Nanobody mutations against a plasmid stabilization protein from Candidatus Roizmanbacteria

This site asks a binder to cover nonpolar side chains without stranding the charged ones around them. On the target, a plasmid stabilization protein from Candidatus Roizmanbacteria, it spans helices, a loop and a strand, with leucines and aromatic rings set among acidic and basic residues. The binder is a 126-residue nanobody.

Target sequence: MNYKLFYHPRSLKFLSKIERKTFLDLVEKIDNLIIIPWKIKQEIKKLPTAKNSYRLRVGKIRVVFEINHQNKIIYILDIDYRGNIY

Starting nanobody: QVQLQESGGGLVQAGGSLTLSCAVSGLTSSDGSIGWFRQAPGKEREFVAAIQLLNSFPYYTDSVKGRFTISRDNAKNTVFLQMNSLKPEDTAVYYCAASRSSLLSALVRPEGYDYWGQGTQVTVSS

Computed backbone of the complex, before any changes:
């Protein structure tokens, strides 16, 4: 079964501000996170600061997400440009 | 069975306003989306705006940002498209559609929508 994606309000705020081409490219890559194992594993780093927390790289944009494997949920916690986010 | 019924279309002069309504029935998922698409004669159906039901996240195509507002009335299962500063190029049949998908990539594509209304004509005269 595929995981579900939920977005933190600050991630949605970022998405509302970017141009449509960038929005589409970004959300398509985020959607691929629900298919495990990830085909783009080299763009994903496990973060040391929290259990089941990761960072996805999309060009100059970074996506911080958390996985709840029990409930099969991926939480998109933050999205921002490189240098503004962990 | 999911059913969608648009209303509120009509003839309006350029610079005018219209509000479209989409009455939604039979949708059992709270994590889907309602979208508005439009089709002018001889053109493909194009995305206008959508709202994700769970978080009320609105998204707009670039040409309508600042002019159109999508909103919903949860108590009445109705989604609205407020269209201000209308232009002749906004002339089209407007379709309401529903998606069971929670994926944001599905918001902007006709292929991401499972149920469609019959359409309502909007005509903007110069």

All structures here are predicted, and every binding outcome is computed from their interfaces rather than measured. Residues are numbered sequentially along each chain, not by an antibody scheme. Mutations are always in the nanobody, and each variant is compared with the parent, the best design up to that point.

1. With S102E and R109K, both in CDR3, the modelled interface improves. S102 has no steady partner, whereas E102 forms a salt bridge with target K4. K109 keeps the arginine's salt bridge to target E28 and adds packing on target L24. In CDR2, F57 gains contact with target L15, and Y59 with target S16 and the I18 backbone. Both new charges face complementary ones, but the credit cannot be divided between them. This variant becomes the parent.

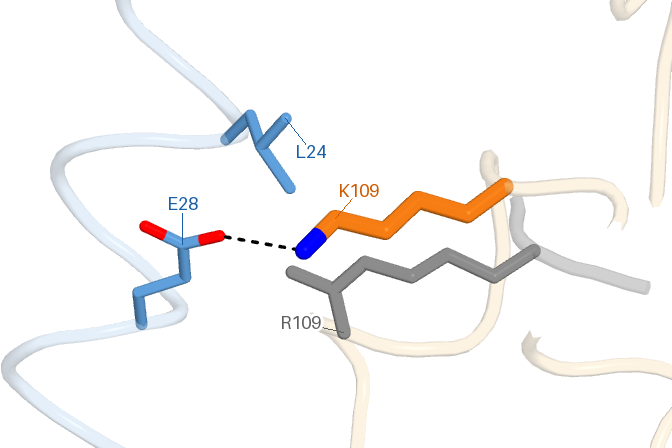
R109K beside target L24 and E28, with the old side chain in gray, the new one in orange and target residues in blue. Throughout, dashed lines are the polar contacts of just the one model drawn; the text goes by what most predictions agree on, which may be fewer bonds.

2. D31E in CDR1 leaves predicted affinity about the same. The nanobody's D31, salt-bridged to target K4 in the starting design, only grazes it in the parent, and the longer glutamate finds no steady partner. The position seems to contribute little here, and the parent stays.

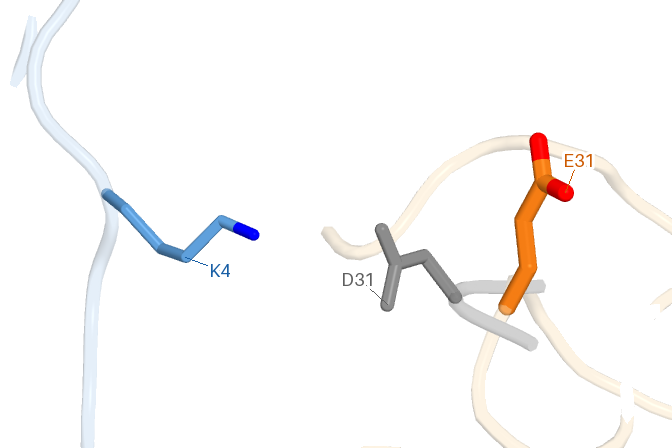
Nanobody mutation D31E near target K4.

3. F57L in CDR2 is predicted to diminish binding sharply. The phenylalanine lies against target L12, L15, S16 and F23, while the leucine variant cannot be placed on the target with confidence. Leucine is also hydrophobic, so this patch probably needs the breadth of a flat ring. F57 is kept.

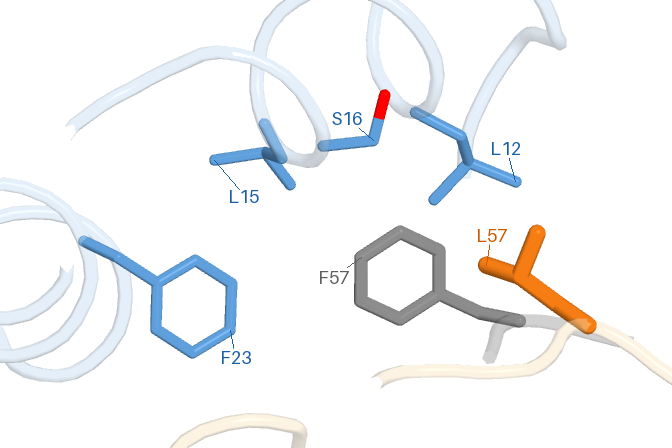
F57L with target L12, L15, S16 and F23.

4. For L104V in CDR3, computed binding goes down steeply. L104 packs on both Y7 in the target's strand and V27 in a helix; with valine, no reliable binding arrangement emerges. The shorter side chain may be unable to span the two, and it is dropped.

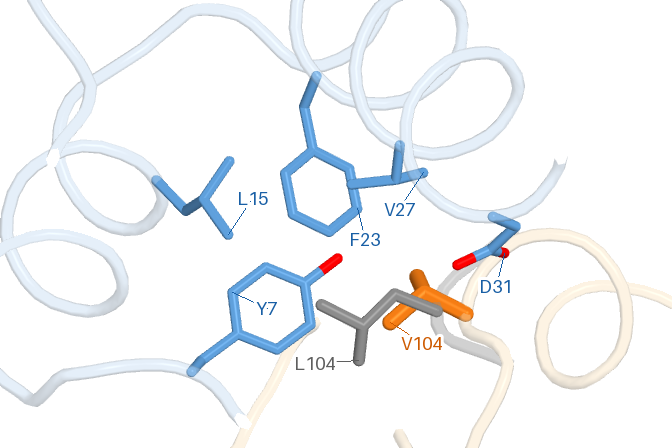
L104V among target Y7, L15, F23, V27 and D31.

5. Predicted affinity is lower with S105T in CDR3. Serine packs on target V27 and E28 and hydrogen-bonds to target D31 through its side chain and backbone. Threonine keeps the D31 bonds and adds one to the V27 backbone, but the packing disappears, as do bonds from nanobody Y59 and framework D62 to the target's R20 backbone. The extra methyl may crowd a tight spot, so serine stays.

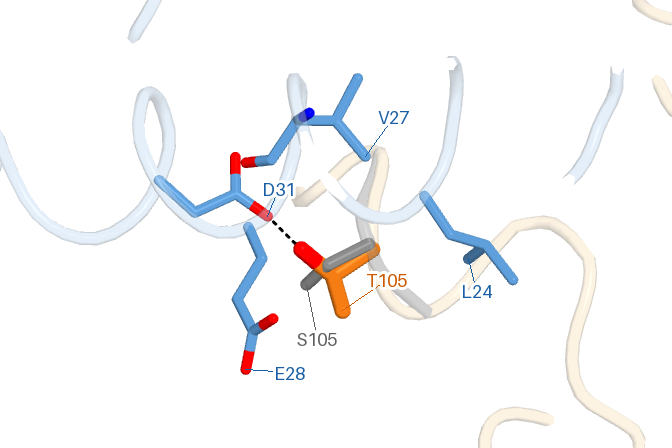
S105T beside target L24, V27, E28 and D31.

6. After V108W in CDR3, the modelled interface deteriorates greatly. Valine packs on target R20, F23 and L24, and its backbone hydrogen-bonds to R20. Tryptophan retains only F23 and L24. Although nanobody L103 gains target I34, F57 loses target L15 and F23, and Y59 loses target S16. The bulky indole appears to push CDR2 off its patch, and it is discarded.

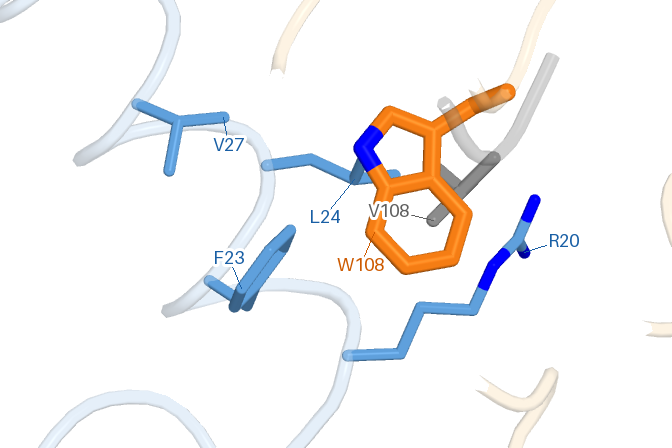
V108W with target R20, F23, L24 and V27.

7. L104T makes computed binding go down a long way. The leucine's packing on target Y7 and V27 vanishes, threonine merely brushes target D31, and the nanobody sits in a different orientation. Like valine, threonine is short and branches near the backbone, and its hydroxyl is probably a further liability on this nonpolar surface. L104 remains.

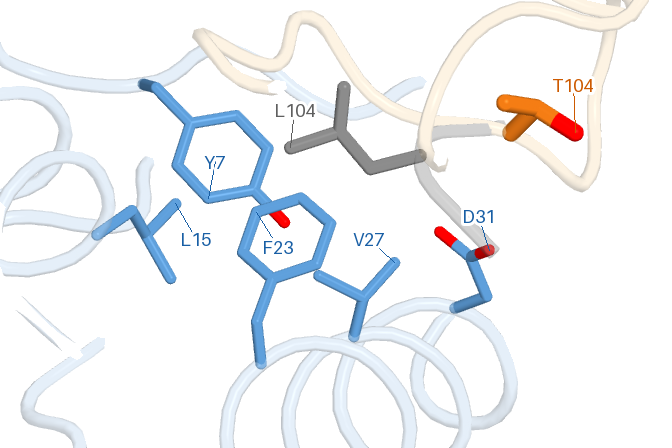
L104T among target Y7, L15, F23, V27 and D31.

8. With L103I in CDR3, predicted affinity is much lower. Both isomers pack on target D31, so the contacts do not explain the loss. Branching closer to the backbone might disturb the loop's shape. The parent is unchanged.

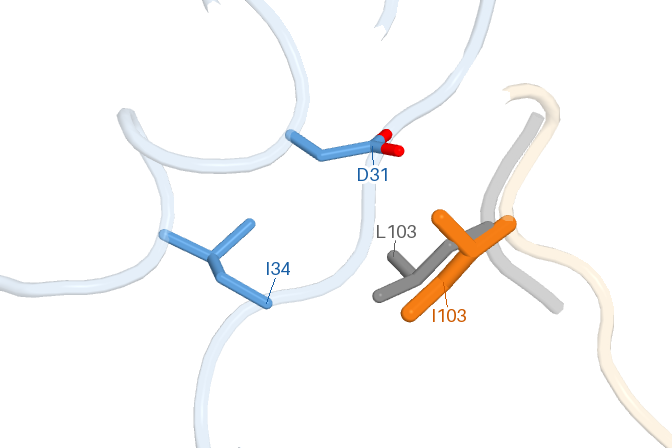
L103I near target D31 and I34.

9. Together, S105R and K109Y are predicted to diminish binding severely. R105 packs on target E28 and forms a salt bridge with it, but gives up serine's V27 packing and D31 hydrogen bonds. Y109 keeps target L24 and loses the lysine's bridge to E28. Nanobody Y59 also lets go of target S16 and the I18 and R20 backbone. Relocating the salt bridge apparently does not cover these losses, though neither mutation can be blamed alone. Both are dropped.

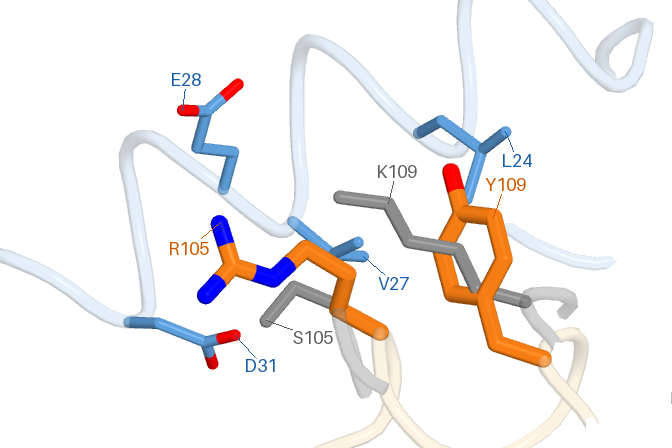
S105R and K109Y with target L24, V27, E28 and D31.

10. The modelled interface deteriorates drastically with L54I and Y59G in CDR2. In the parent, L54 packs on target F6, while Y59 packs on target S16, R20 and F23 and hydrogen-bonds to the I18 and R20 backbone. The variant yields no trustworthy complex. Removing the tyrosine side chain is the likelier cause, but the pair does not isolate it, and neither mutation is kept.

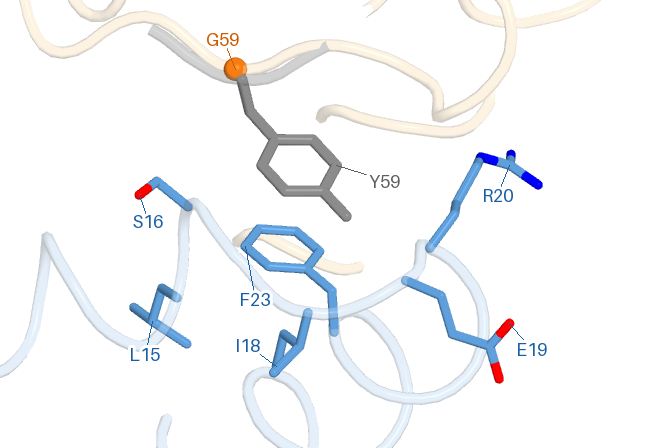
Y59G, with the variant laid onto the parent's pose, near target L15, S16, I18, E19, R20 and F23.

11. On its own, Y59I leaves predicted affinity far lower. Of the tyrosine's partners, isoleucine keeps only target F23, and it has no hydroxyl to bond with the target backbone. Nanobody L104 picks up F23, but D62 loses its contacts with target E19 and R20. Hydrophobicity alone seems insufficient here, and Y59 stays.

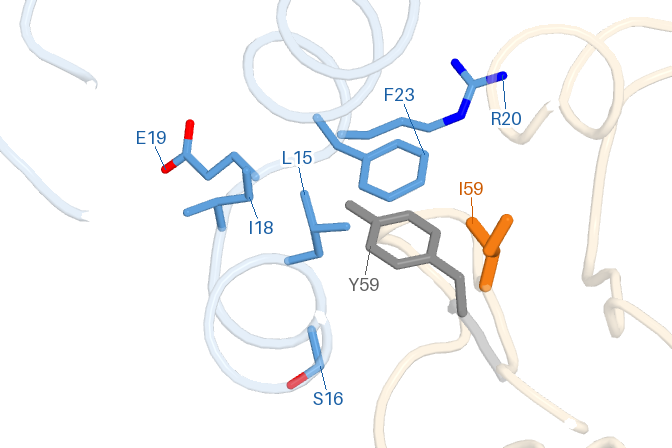
Y59I with target L15, S16, I18, E19, R20 and F23.

12. Computed binding is essentially unchanged by L54M. Leucine packs on target F6, whereas methionine only skims target L5 and F6. Loosening that nonpolar contact appears to cost little, but nothing is gained and the parent stands.

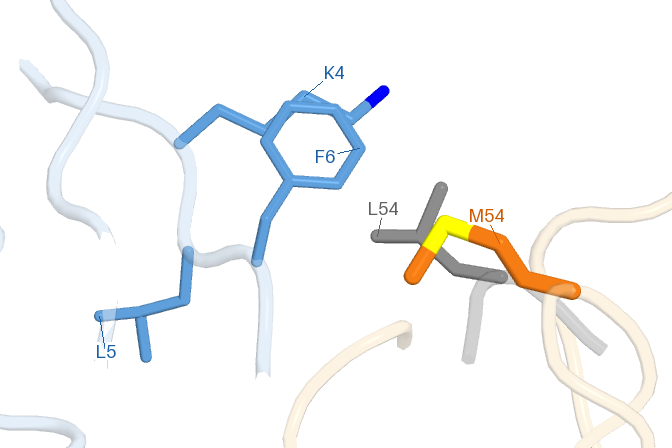
L54M beside target K4, L5 and F6.

13. L54R is predicted to boost binding. Arginine keeps the leucine's packing on target F6, adds packing on K4 and hydrogen-bonds to the L5 backbone. The gain comes despite the like charge of target K4 nearby and the loss of nanobody D62's bond to the target's R20 backbone. A long side chain ending in hydrogen-bond donors plausibly suits this strand in a way that leucine and methionine cannot. R54 is carried forward.

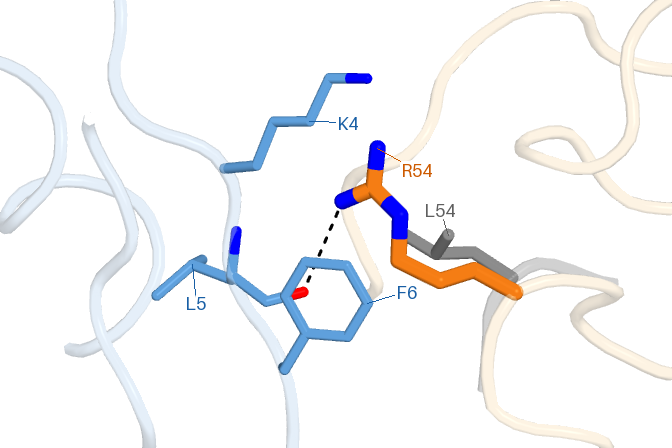
L54R beside target K4, L5 and F6.

14. When R54Q is combined with L103V, computed binding goes down heavily. Glutamine makes only faint contact with target K4 and F6 and lacks the arginine's bond to the L5 backbone, while V103 packs on target D31 as leucine does. Nanobody N55 loses target Y7, although E102 regains its salt bridge to target K4 and Y59 bonds to the target's E19 backbone. Either mutation could be responsible, since one loosens the hold on the strand and the other branches as L103I does. Both are set aside.

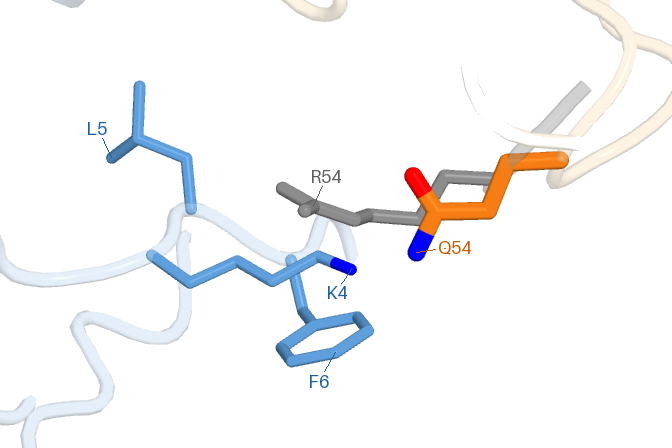
R54Q beside target K4, L5 and F6.

15. With L104Y, the modelled interface deteriorates markedly. Tyrosine keeps the leucine's partners, target Y7 and V27, and adds L12, L15 and F23. However, nanobody N55 loses target Y7, and V108 loses its backbone bond to target R20. The ring may gain its contacts by displacing its neighbours. Taken with valine and threonine, this suggests a space that fits leucine closely, and L104 is retained.

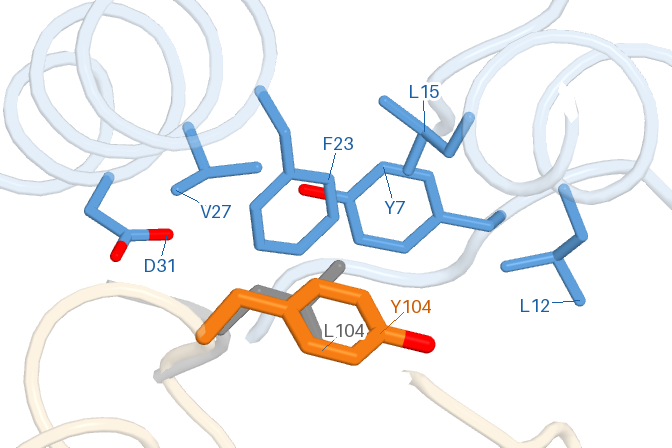
L104Y among target Y7, L12, L15, F23, V27 and D31.

16. Y59M is predicted to diminish binding substantially. Methionine preserves packing on target F23 but not the tyrosine's hydrogen bonds to the I18 and R20 backbone. Nanobody R54 also loses target K4 and L5, and N55 its bond to the target's Y7 backbone. As with isoleucine, a nonpolar chain seems unable to replace the ring and hydroxyl, so the parent holds.

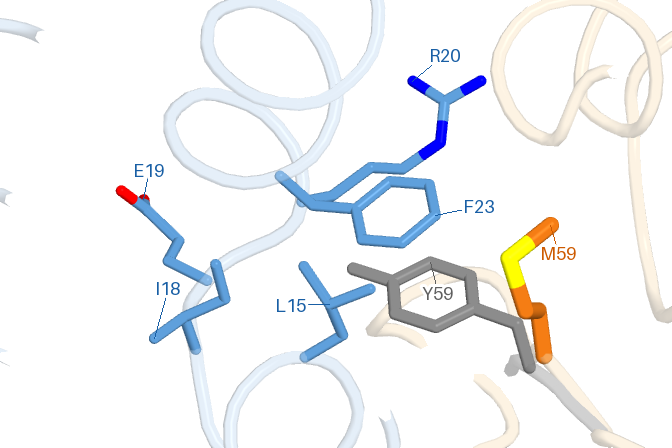
Y59M with target L15, I18, E19, R20 and F23.

17. Predicted affinity is higher with N55L in CDR2. Asparagine packs on target Y7 and L12 and hydrogen-bonds to the Y7 backbone; leucine keeps only the Y7 packing. Nanobody D62 recovers its bond to the target's R20 backbone, while R54 loses target F6. These contacts do not readily explain the gain, though leucine may be easier to bury against an aromatic ring than an amide is. This variant becomes the parent.

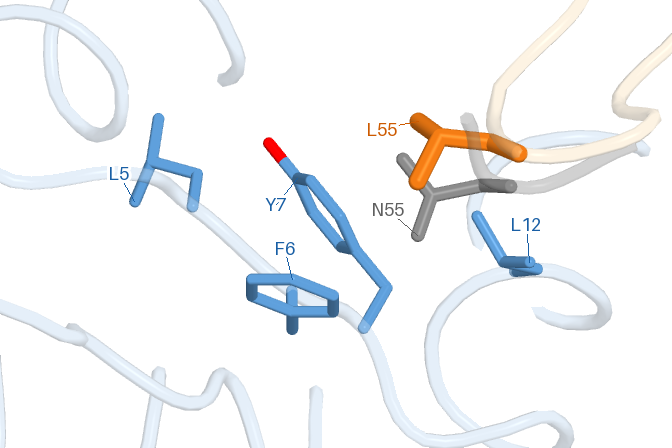
N55L beside target L5, F6, Y7 and L12.

18. For F57L with Y59F, computed binding goes down sharply. L57 retains only target L12, giving up L15, S16 and F23. F59 packs on target L15, S16 and F23 but, without a hydroxyl, makes no bonds to the I18 and R20 backbone. Nanobody R54 loses target K4 and L5, and L55 loses target Y7. Because F57L alone is already very costly in an earlier parent, the value of the hydroxyl is not isolated. Neither mutation is kept.

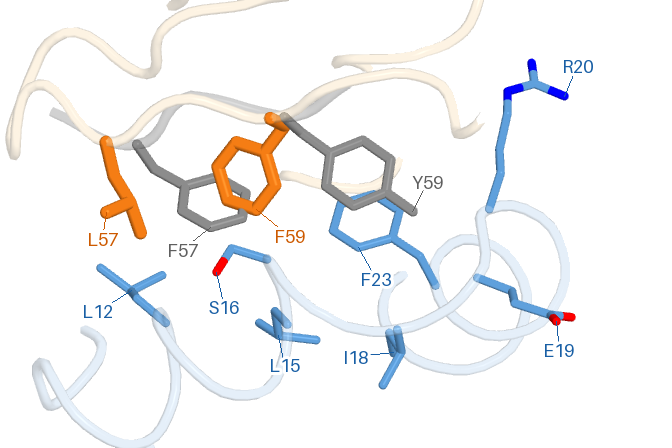
F57L and Y59F with target L12, L15, S16, I18, E19, R20 and F23.

The best design is variant 17, which carries L54R, N55L, S102E and R109K. Its interface is modelled with confidence, and its predicted affinity is far higher than that of the starting nanobody.

Final nanobody: QVQLQESGGGLVQAGGSLTLSCAVSGLTSSDGSIGWFRQAPGKEREFVAAIQLRLSFPYYTDSVKGRFTISRDNAKNTVFLQMNSLKPEDTAVYYCAASRSELLSALVKPEGYDYWGQGTQVTVSS

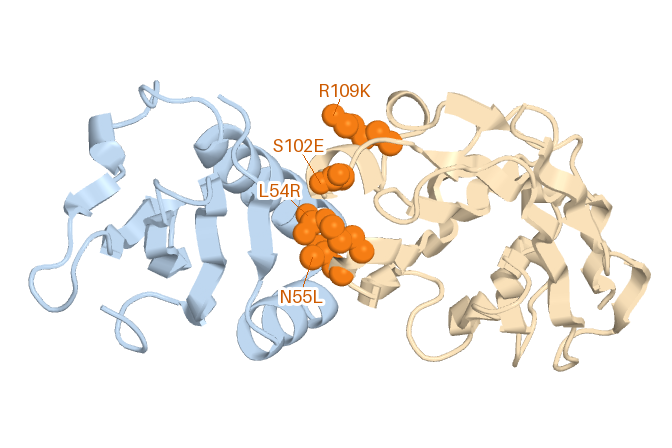
The final complex, with the target in pale blue, the nanobody in pale orange and side chains that differ from the start as orange spheres.

For this target, the predictions favor a closely fitted hydrophobic core secured by hydrogen bonds. In CDR2, that means phenylalanine at 57 over target L12, L15, S16 and F23, and tyrosine at 59 to pack on F23 and reach the I18 and R20 backbone. In CDR3, they favor leucine at 104 between target Y7 and V27, leucine at 103, a small serine at 105 bonded to target D31, and a compact valine at 108 against target F23 and L24.

The predicted gains come from around this core: arginine at 54 bonding to the target's L5 backbone, leucine at 55 on target Y7, and the pair of glutamate at 102 and lysine at 109. Of that pair, only the lysine's salt bridge, to target E28, persists in the final model. The predictions argue against aliphatic replacements for the CDR2 rings, side chains that branch near the backbone at 103 to 105, and large aromatics at 104 or 108, even when these add contacts of their own.